User: I want to learn what makes a nanobody suit one particular target, a DUF465 domain-containing protein from a Gammaproteobacteria bacterium. I have two sequences to start from.
Target: MLEQTETEQQLERLRVEHRDLDEIVDILIKSGHQDEMRIQRLKKKKLRLRDQIARLESSQSLQADA
Starting nanobody: QVQLQESGGGLVEAGGSLRLSCLGSGLTIIIELMGWFRQAPGKEREFVASISREGGRTNYADSVKGRFTISRDNAKNTVYLQMSSLKPEDTAVYYCAGLLMTDRVVWGQGTQVTVSS

Backbone model:
């Protein structure tokens, strides 16, 4: 019960961070191709966030089905 | 430790002008890119304009190009969005955002811009 609430809060934080990062990466791509190393680093962070979100969503789905 | 505060929003007639300000406070030296976004009711937040820390590289959404100008005053830690030839479709909450060297994004709380016909 308490753990499920913490998981929901973490999911919301991760989703907000992923959405914000996705928007900013788009700006960097449009505004400056010279910053390729930063763009690649931000894309990697975006993928890590996506994977974290997917793992936590999968954990919630299994609990909801049970 | 970085905070952004927008100001300058309000109600304006179509064809009018407004200047939005985004004041940075805290450890602002770690902000590498500043930008403006906007969100109209029922729509996703969209990119408006961005400016590099040095101020020499700017970018604009096609929908505002030629009407809006982004600029910065490093001495005041402030980024501006000069909006001209405003249209009702520019009505939105405008958000200032900064990309930090730590790969975190900081958002301001937003300022309402309403353009009446």
How does this starting design sit, and how far can I trust the picture?

Advisor: Everything here, the structures as well as the outcomes, comes from a model's prediction; nothing has been measured in an experiment. Residues are numbered sequentially along each chain.

The modelled site lies on two helical stretches of the target, with H33 and Q34 in the loop between them. It offers a greasy strip (I24, I27, L28, L42), a basic patch (R38, R41, K45) and some acidic residues (E17, D20, E23).

On the binder, CDR3 does much of the work. L99 sits against the target's I24, L28, R38 and L42. D103 forms salt bridges with the target's R38 and R41, lies against R41, L42 and K45, and makes a hydrogen bond to K45 through its backbone. V105 covers the target's D20 and I24. In CDR1, E32 forms a salt bridge with the target's R38, and in CDR2, N59 rests on S31. The framework helps too: F37 covers I24 and I27, F47 meets I27, and W107 lies on D20. This design is the first template.

User: Start with L33I+L99Q. L33, in CDR1, only grazes the target's L28, while L99 in CDR3 sits among I24, L28, R38 and L42. Assume both substitutions were introduced. Is binding to the target predicted to drop?

Advisor: Yes, it is predicted to drop, so the template stays as it was. The model finds no placement of this variant that it trusts, so no new contacts can be read. Q99 puts a polar side chain where a greasy one met I24, L28 and L42, which probably hurts, but the pair was changed together and L33I may share the blame.

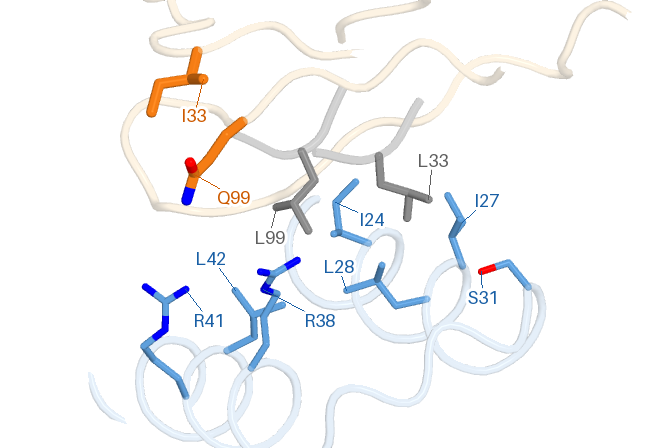
L33I and L99Q in close-up, with the old side chains in gray, the new ones in orange and the target's I24, I27, L28, S31, R38, R41 and L42 in blue. In every panel, a dashed line is a polar contact in that particular model; a bond that most other predictions lack is treated as absent in the text.

User: Next, R57S+D103G. R57 in CDR2 comes just within reach of the target's Q34, and D103 in CDR3 holds R38 and R41 by charge. Would this variant be predicted to bind better or worse than the template?

Advisor: Worse, by prediction, and the template is kept. Again no reliable docked arrangement emerges. Glycine has no side chain to carry a negative charge, so the salt bridges to the target's R38 and R41 cannot form. That is a likely reason, although R57S came along and its share is unknown.

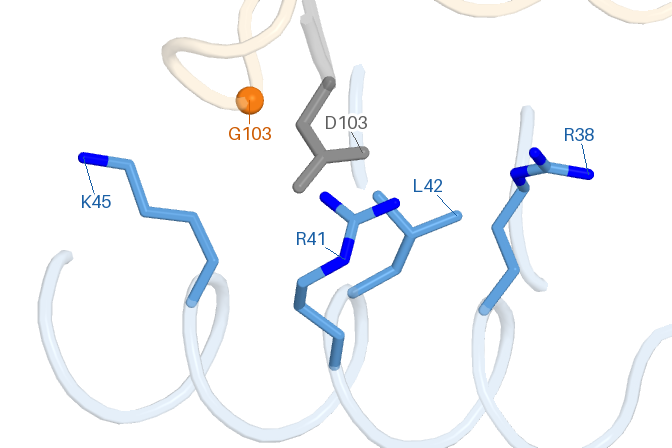
D103G in close-up, with the target's R38, R41, L42 and K45.

User: Now L99N alone, at the CDR3 position that covers the target's I24, L28, R38 and L42. Is this variant predicted to lose or gain affinity relative to the template?

Advisor: It is predicted to lose affinity, and the template does not change. Here a single substitution is enough to leave the model without a dependable binding mode. Asparagine is polar and shorter on carbon than leucine, so it is presumably a poor partner for the target's I24, L28 and L42.

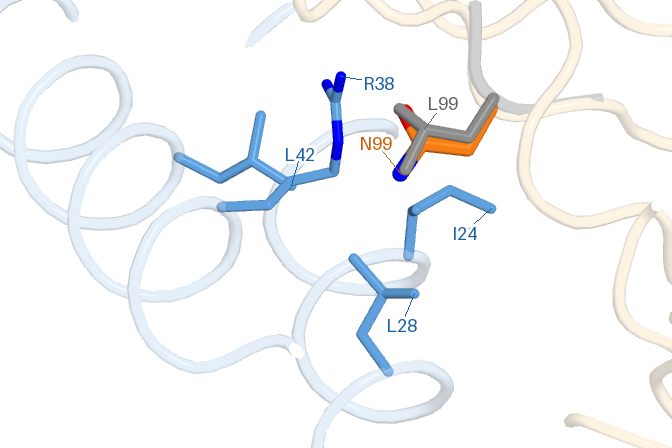
L99N, laid onto the earlier design's pose, with the target's I24, L28, R38 and L42.

User: Take L33Y+D103T. L33 has its slight touch on the target's L28, and D103 has its salt bridges to R38 and R41. Assume both substitutions were introduced. Is binding predicted to drop?

Advisor: Yes, a drop is predicted, and the same template goes forward. The variant's position on the target cannot be modelled with any confidence. Threonine is neutral, so it cannot replace the charge pairing with the target's arginines. The larger, aromatic Y33 could also contribute, and this variant does not separate the two.

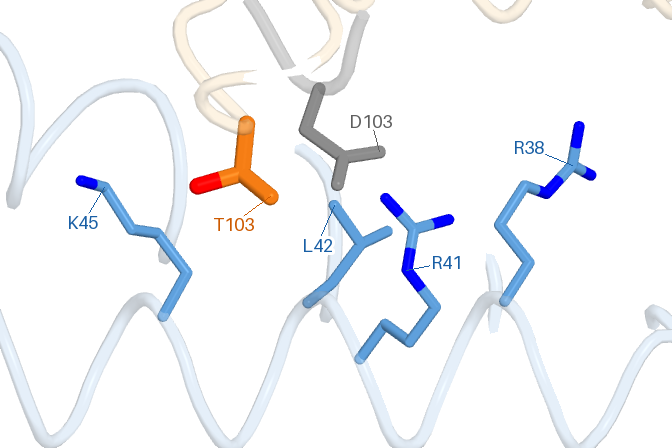
D103T in close-up, with the target's R38, R41, L42 and K45.

User: What about S50W+L99W? S50 in CDR2 lightly touches the target's S31, and L99 is the CDR3 leucine on I24, L28, R38 and L42. Is the variant predicted to bind better or worse than the template?

Advisor: Worse than the template, according to the prediction, so nothing is carried forward. No believable complex comes out of the modelling. Tryptophan is greasy enough for this strip, so polarity is not the issue; two much bulkier side chains may simply not fit, though which one matters more is open.

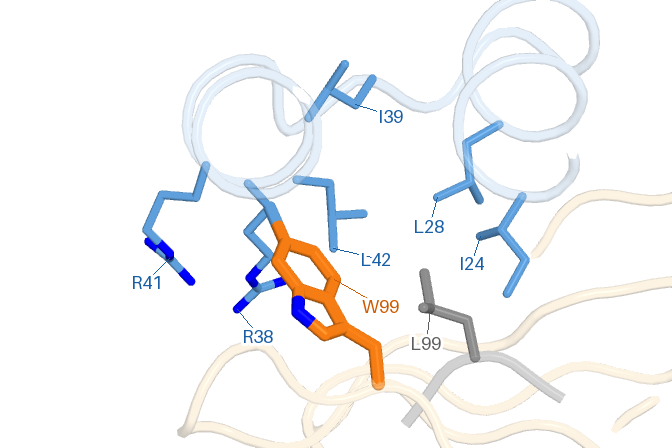
L99W in close-up, with the target's I24, L28, R38, I39, R41 and L42.

User: Then L99R+M101F, both in CDR3. M101 just brushes the target's R38, and L99 has the contacts you described. Does this variant lose or gain predicted affinity against the template?

Advisor: It loses predicted affinity, and the template remains the starting design. The model does not commit to any one way of binding. R99 would bring a positive charge close to the target's own R38, a plausible source of repulsion, but M101F changed as well and cannot be cleared.

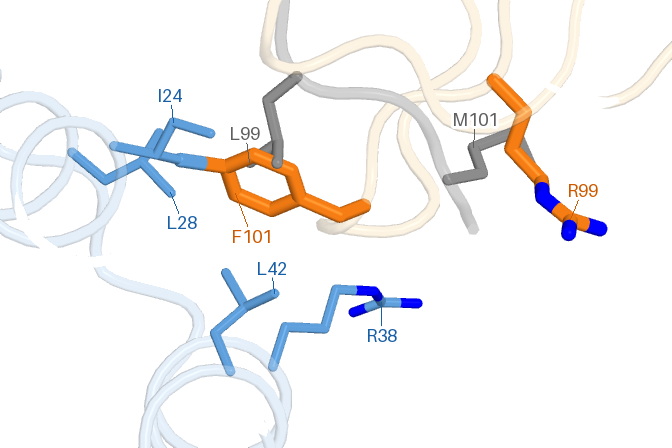
L99R and M101F in close-up, with the target's I24, L28, R38 and L42.

User: Consider R57S+V105A. R57 barely reaches the target's Q34, and V105 in CDR3 lies on D20 and I24. Assume both were introduced. Is binding predicted to drop?

Advisor: No, it is predicted to rise, and this variant becomes the template. A105 still covers the target's D20 and I24, while S57 has no steady contact. Elsewhere, the binder's E44 gains a salt bridge with K30, R45 now lies on I27, and the side chain of W107 hydrogen-bonds to the backbone of D20. These framework gains may explain the improvement, but the pair cannot be split into separate credits.

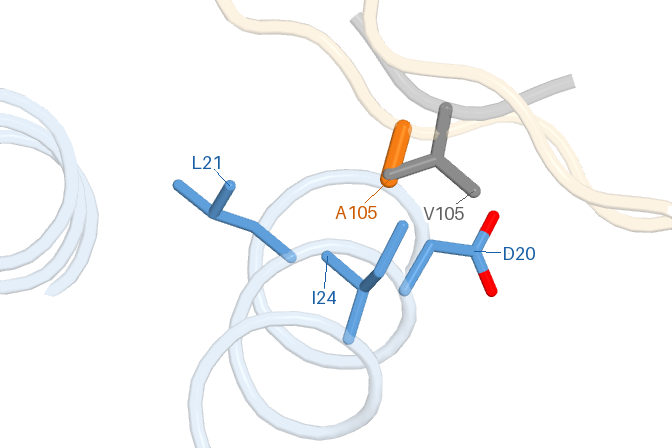
V105A in close-up, with the target's D20, L21 and I24.

User: On that template, try T28I. T28 is in CDR1 and has no steady contact with the target. Would the variant be predicted to bind better or worse?

Advisor: Better than the template, by prediction, so I28 is carried forward. I28 does not make a steady contact with the target either. The contacts therefore don't explain the gain, and it should not be read as a new greasy grip on the target.

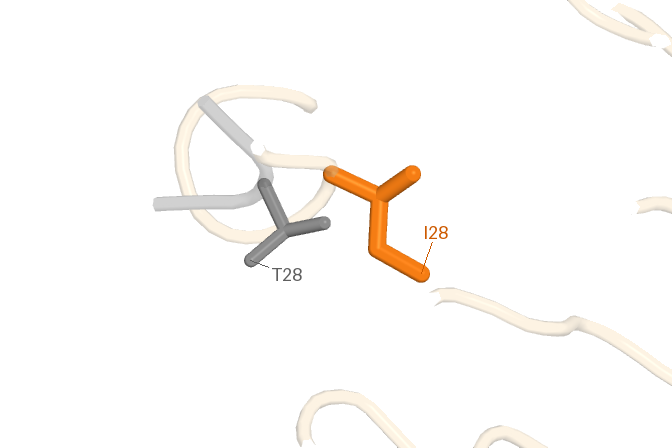
T28I in close-up, with no target residue close enough to be drawn.

User: Now L33S+R104E. In the current template L33 skims the target's H33 and R38, and R104 in CDR3 lies against E17. Is this variant predicted to lose or gain affinity?

Advisor: It is predicted to lose a great deal of affinity, so the template stands. No arrangement on the target is modelled with confidence. E104 would place a negative charge where R104 faced the target's negative E17, so repulsion is a fair inference. L33S also removes a greasy side chain, and its part in the loss is unresolved.

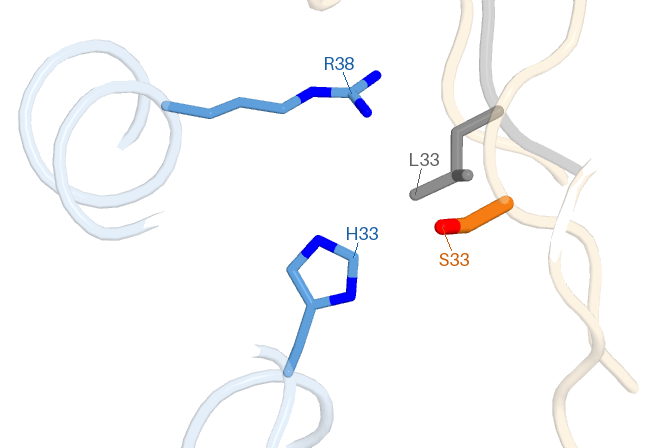
L33S in close-up, with the target's H33 and R38.

User: Let me ask about L99Y+D103Q. L99 now lies on the target's I24 and L42. D103 has a salt bridge with R41, lies on R41 and L42, and hydrogen-bonds to K45 through its backbone. Assume both were introduced. Is binding predicted to drop?

Advisor: Yes, and the predicted drop is large; the template is unchanged. The model gives no trustworthy contacts for either new residue. Q103 is polar but uncharged, so it cannot keep the salt bridge to the target's R41. Y99 may do harm as well, and the pair leaves that undecided.

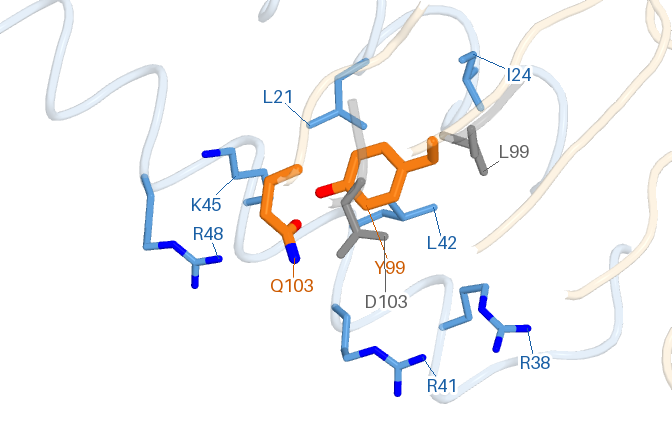
L99Y and D103Q in close-up, with the target's L21, I24, R38, R41, L42, K45 and R48.

User: E32S comes alone. E32 in CDR1 now forms salt bridges with both R38 and R41 of the target. Would this variant be predicted to bind better or worse than the template?

Advisor: Far worse, by prediction, and E32 stays in the template. The variant has no binding mode the model can vouch for. With only one substitution, the loss can be traced to this position. Serine is neutral, so the likely reason is the missing negative charge opposite the target's two arginines.

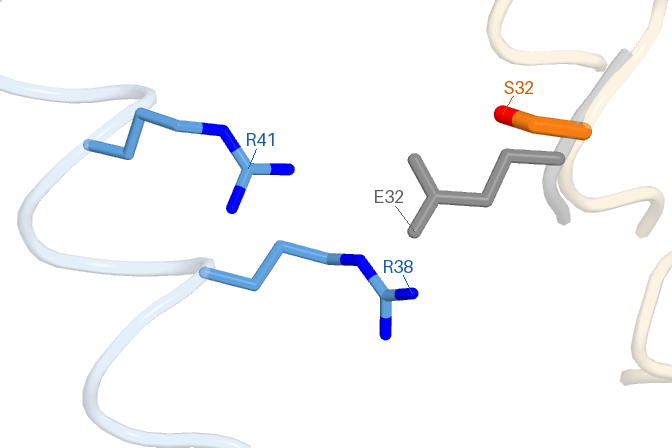
E32S, laid onto the earlier design's pose, with the target's R38 and R41.

User: Back to position 99, with L99I alone. L99 lies on the target's I24 and L42. Is affinity predicted to be lost or gained?

Advisor: Neither; the prediction is about level, so the template keeps L99. I99 covers the same I24 and L42, and the binder's F37 and F47 both pick up the target's L28. Isoleucine is as greasy as leucine and similar in size, which fits an even result. The extra framework contacts bring no clear predicted benefit.

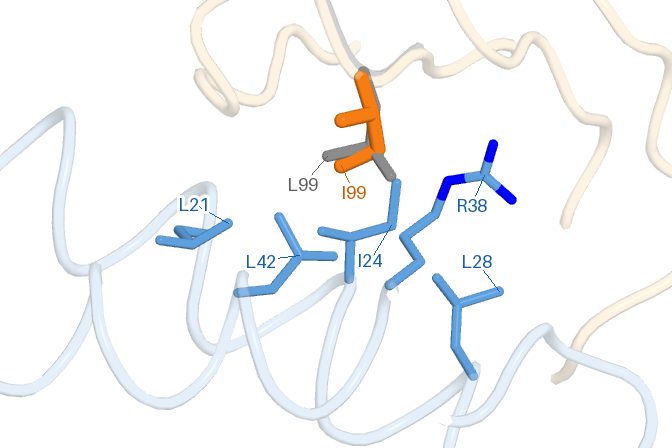
L99I in close-up, with the target's L21, I24, L28, R38 and L42.

User: Then R53W+L99I on the same template. R53 in CDR2 has no steady contact with the target, and L99 is on I24 and L42. Assume both were introduced. Is binding predicted to drop?

Advisor: No, it is predicted to rise, and both substitutions enter the template. I99 keeps the target's I24 and L42, and F37 gains L28, but the backbone hydrogen bond from D103 to K45 is lost. W53 still has no steady contact. Since L99I alone came out level, R53W probably matters to the gain, yet the contacts don't show how.

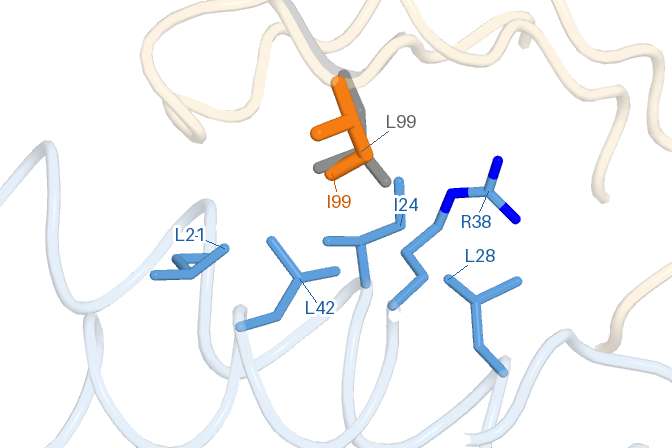
L99I, from the variant that also carries R53W, in close-up with the target's L21, I24, L28, R38 and L42.

User: Now S52R+I99V. S52 in CDR2 slightly touches the target's R38, and I99 lies on I24 and L42. Is the variant predicted to bind better or worse than the template?

Advisor: Far worse, by prediction, so S52 and I99 are retained. The modelling yields no complex worth reading for contacts. R52 would add a positive charge near the target's positive R38, which could repel. Valine is greasy but smaller than isoleucine, and whether I99V adds to the loss cannot be told from this pair.

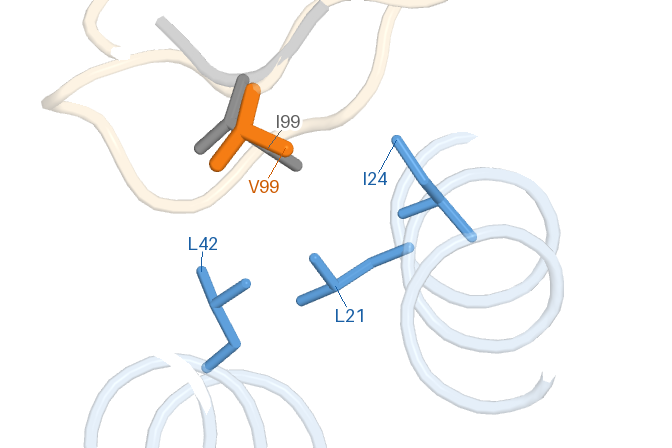
I99V, laid onto the earlier design's pose, with the target's L21, I24 and L42.

User: Next, E32D+T102E. E32 has its salt bridges to the target's R38 and R41, and T102 in CDR3 hydrogen-bonds to K45 through its backbone. Does this variant lose or gain predicted affinity?

Advisor: It gains predicted affinity, and it becomes the template. D32 keeps both salt bridges, and E102 keeps the backbone hydrogen bond to the target's K45. The listed contacts are thus the same and don't explain the gain. One possibility is that E102 adds a useful negative charge near the basic patch, but neither substitution can be credited alone.

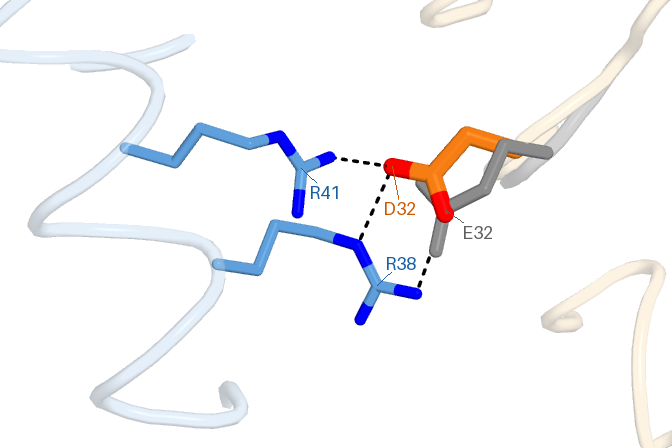
E32D in close-up, with the target's R38 and R41.

User: What of R104D+A105G? R104 lies against the target's E17, and A105 covers D20 and L21. Assume both were introduced. Is binding predicted to drop?

Advisor: Yes, by a large margin, and the template is kept. This time the contacts can be read. D104 finds a salt bridge with the target's K45 but sits close to E17, which has the same negative charge. G105 only skims D20, L21 and I24. The binder's A97 gains I24 while F37 loses it. Repulsion at E17 and the thinner cover from glycine are both plausible, and the pair does not rank them.

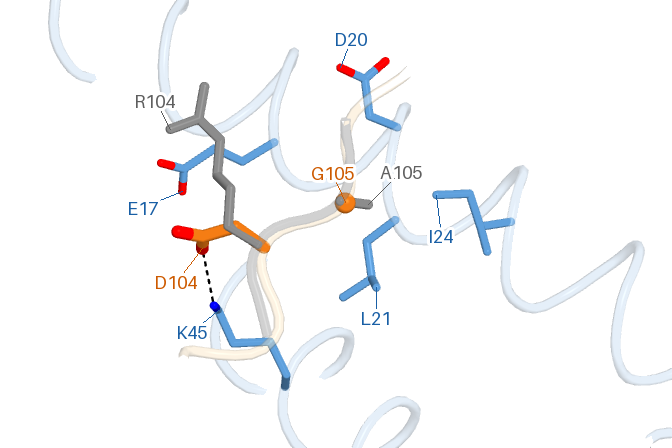
R104D and A105G in close-up, with the target's E17, D20, L21, I24 and K45.

User: And D32N+L33F, side by side in CDR1? D32 has the salt bridges to the target's R38 and R41, and L33 now lies on R38. Is the variant predicted to be better or worse than the template?

Advisor: Far worse than the template, by prediction, so neither substitution is kept. N32 only just meets the target's R38 and R41, and F33 shifts to L28. A97 again gains I24 as F37 loses it. Asparagine is close to aspartate in size but neutral, so the lost charge is the likelier cause, with some doubt left over L33F.

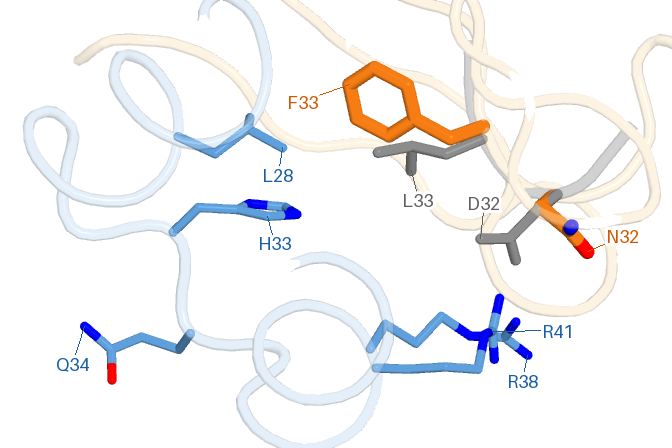
D32N and L33F in close-up, with the target's L28, H33, Q34, R38 and R41.

User: Which design is the overall best, then, and what does this target want from a binder?

Advisor: The best is the template that came from E32D+T102E. Relative to the start it carries T28I, E32D, R53W, R57S, L99I, T102E and V105A, and it is predicted to bind far better.
Final nanobody: QVQLQESGGGLVEAGGSLRLSCLGSGLIIIIDLMGWFRQAPGKEREFVASISWEGGSTNYADSVKGRFTISRDNAKNTVYLQMSSLKPEDTAVYYCAGILMEDRAVWGQGTQVTVSS

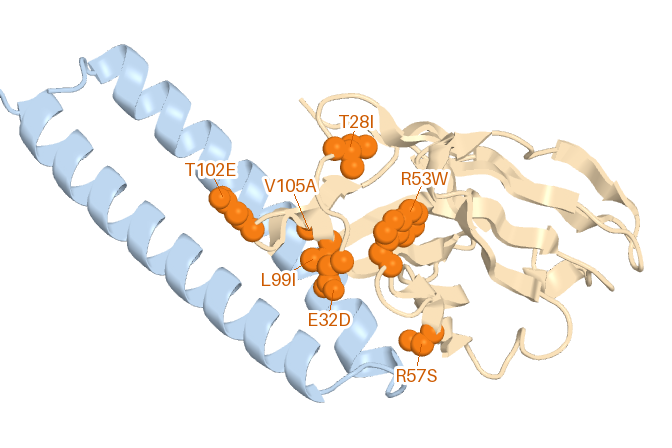
The whole final complex, with the target in pale blue, the binder in pale orange and the side chains that differ from the start as orange spheres.

The predictions favor matching three kinds of surface. Facing the target's basic R38 and R41, position 32 needs a negative side chain: glutamate and aspartate both serve, serine alone brings a large predicted loss, and asparagine fails in a pair. Position 103 also seems to want its aspartate, since glycine, threonine and glutamine all come out worse, though always beside another substitution.

Facing the greasy I24 and L42, position 99 favors leucine or isoleucine. Asparagine fails there by itself. Glutamine, arginine, tyrosine, tryptophan and valine appear only in losing pairs, so being greasy may not be enough, and size may count too. Framework residues F37, F47 and W107 add to this greasy cover and are worth preserving.

Near the acidic E17, a positive residue at 104 is favored; both acids tried there come with large predicted losses, in pairs. At 105, small alanine does well beside D20 and L21, while glycine looks too little. Leucine at 33 is the safest choice, as every replacement sits in a losing pair.

Avoid, then, neutral residues opposite the arginines, polar ones on the greasy strip, and like charges facing each other. And keep an open mind about positions 28 and 53, where predicted gains arrive without any steady contact to explain them.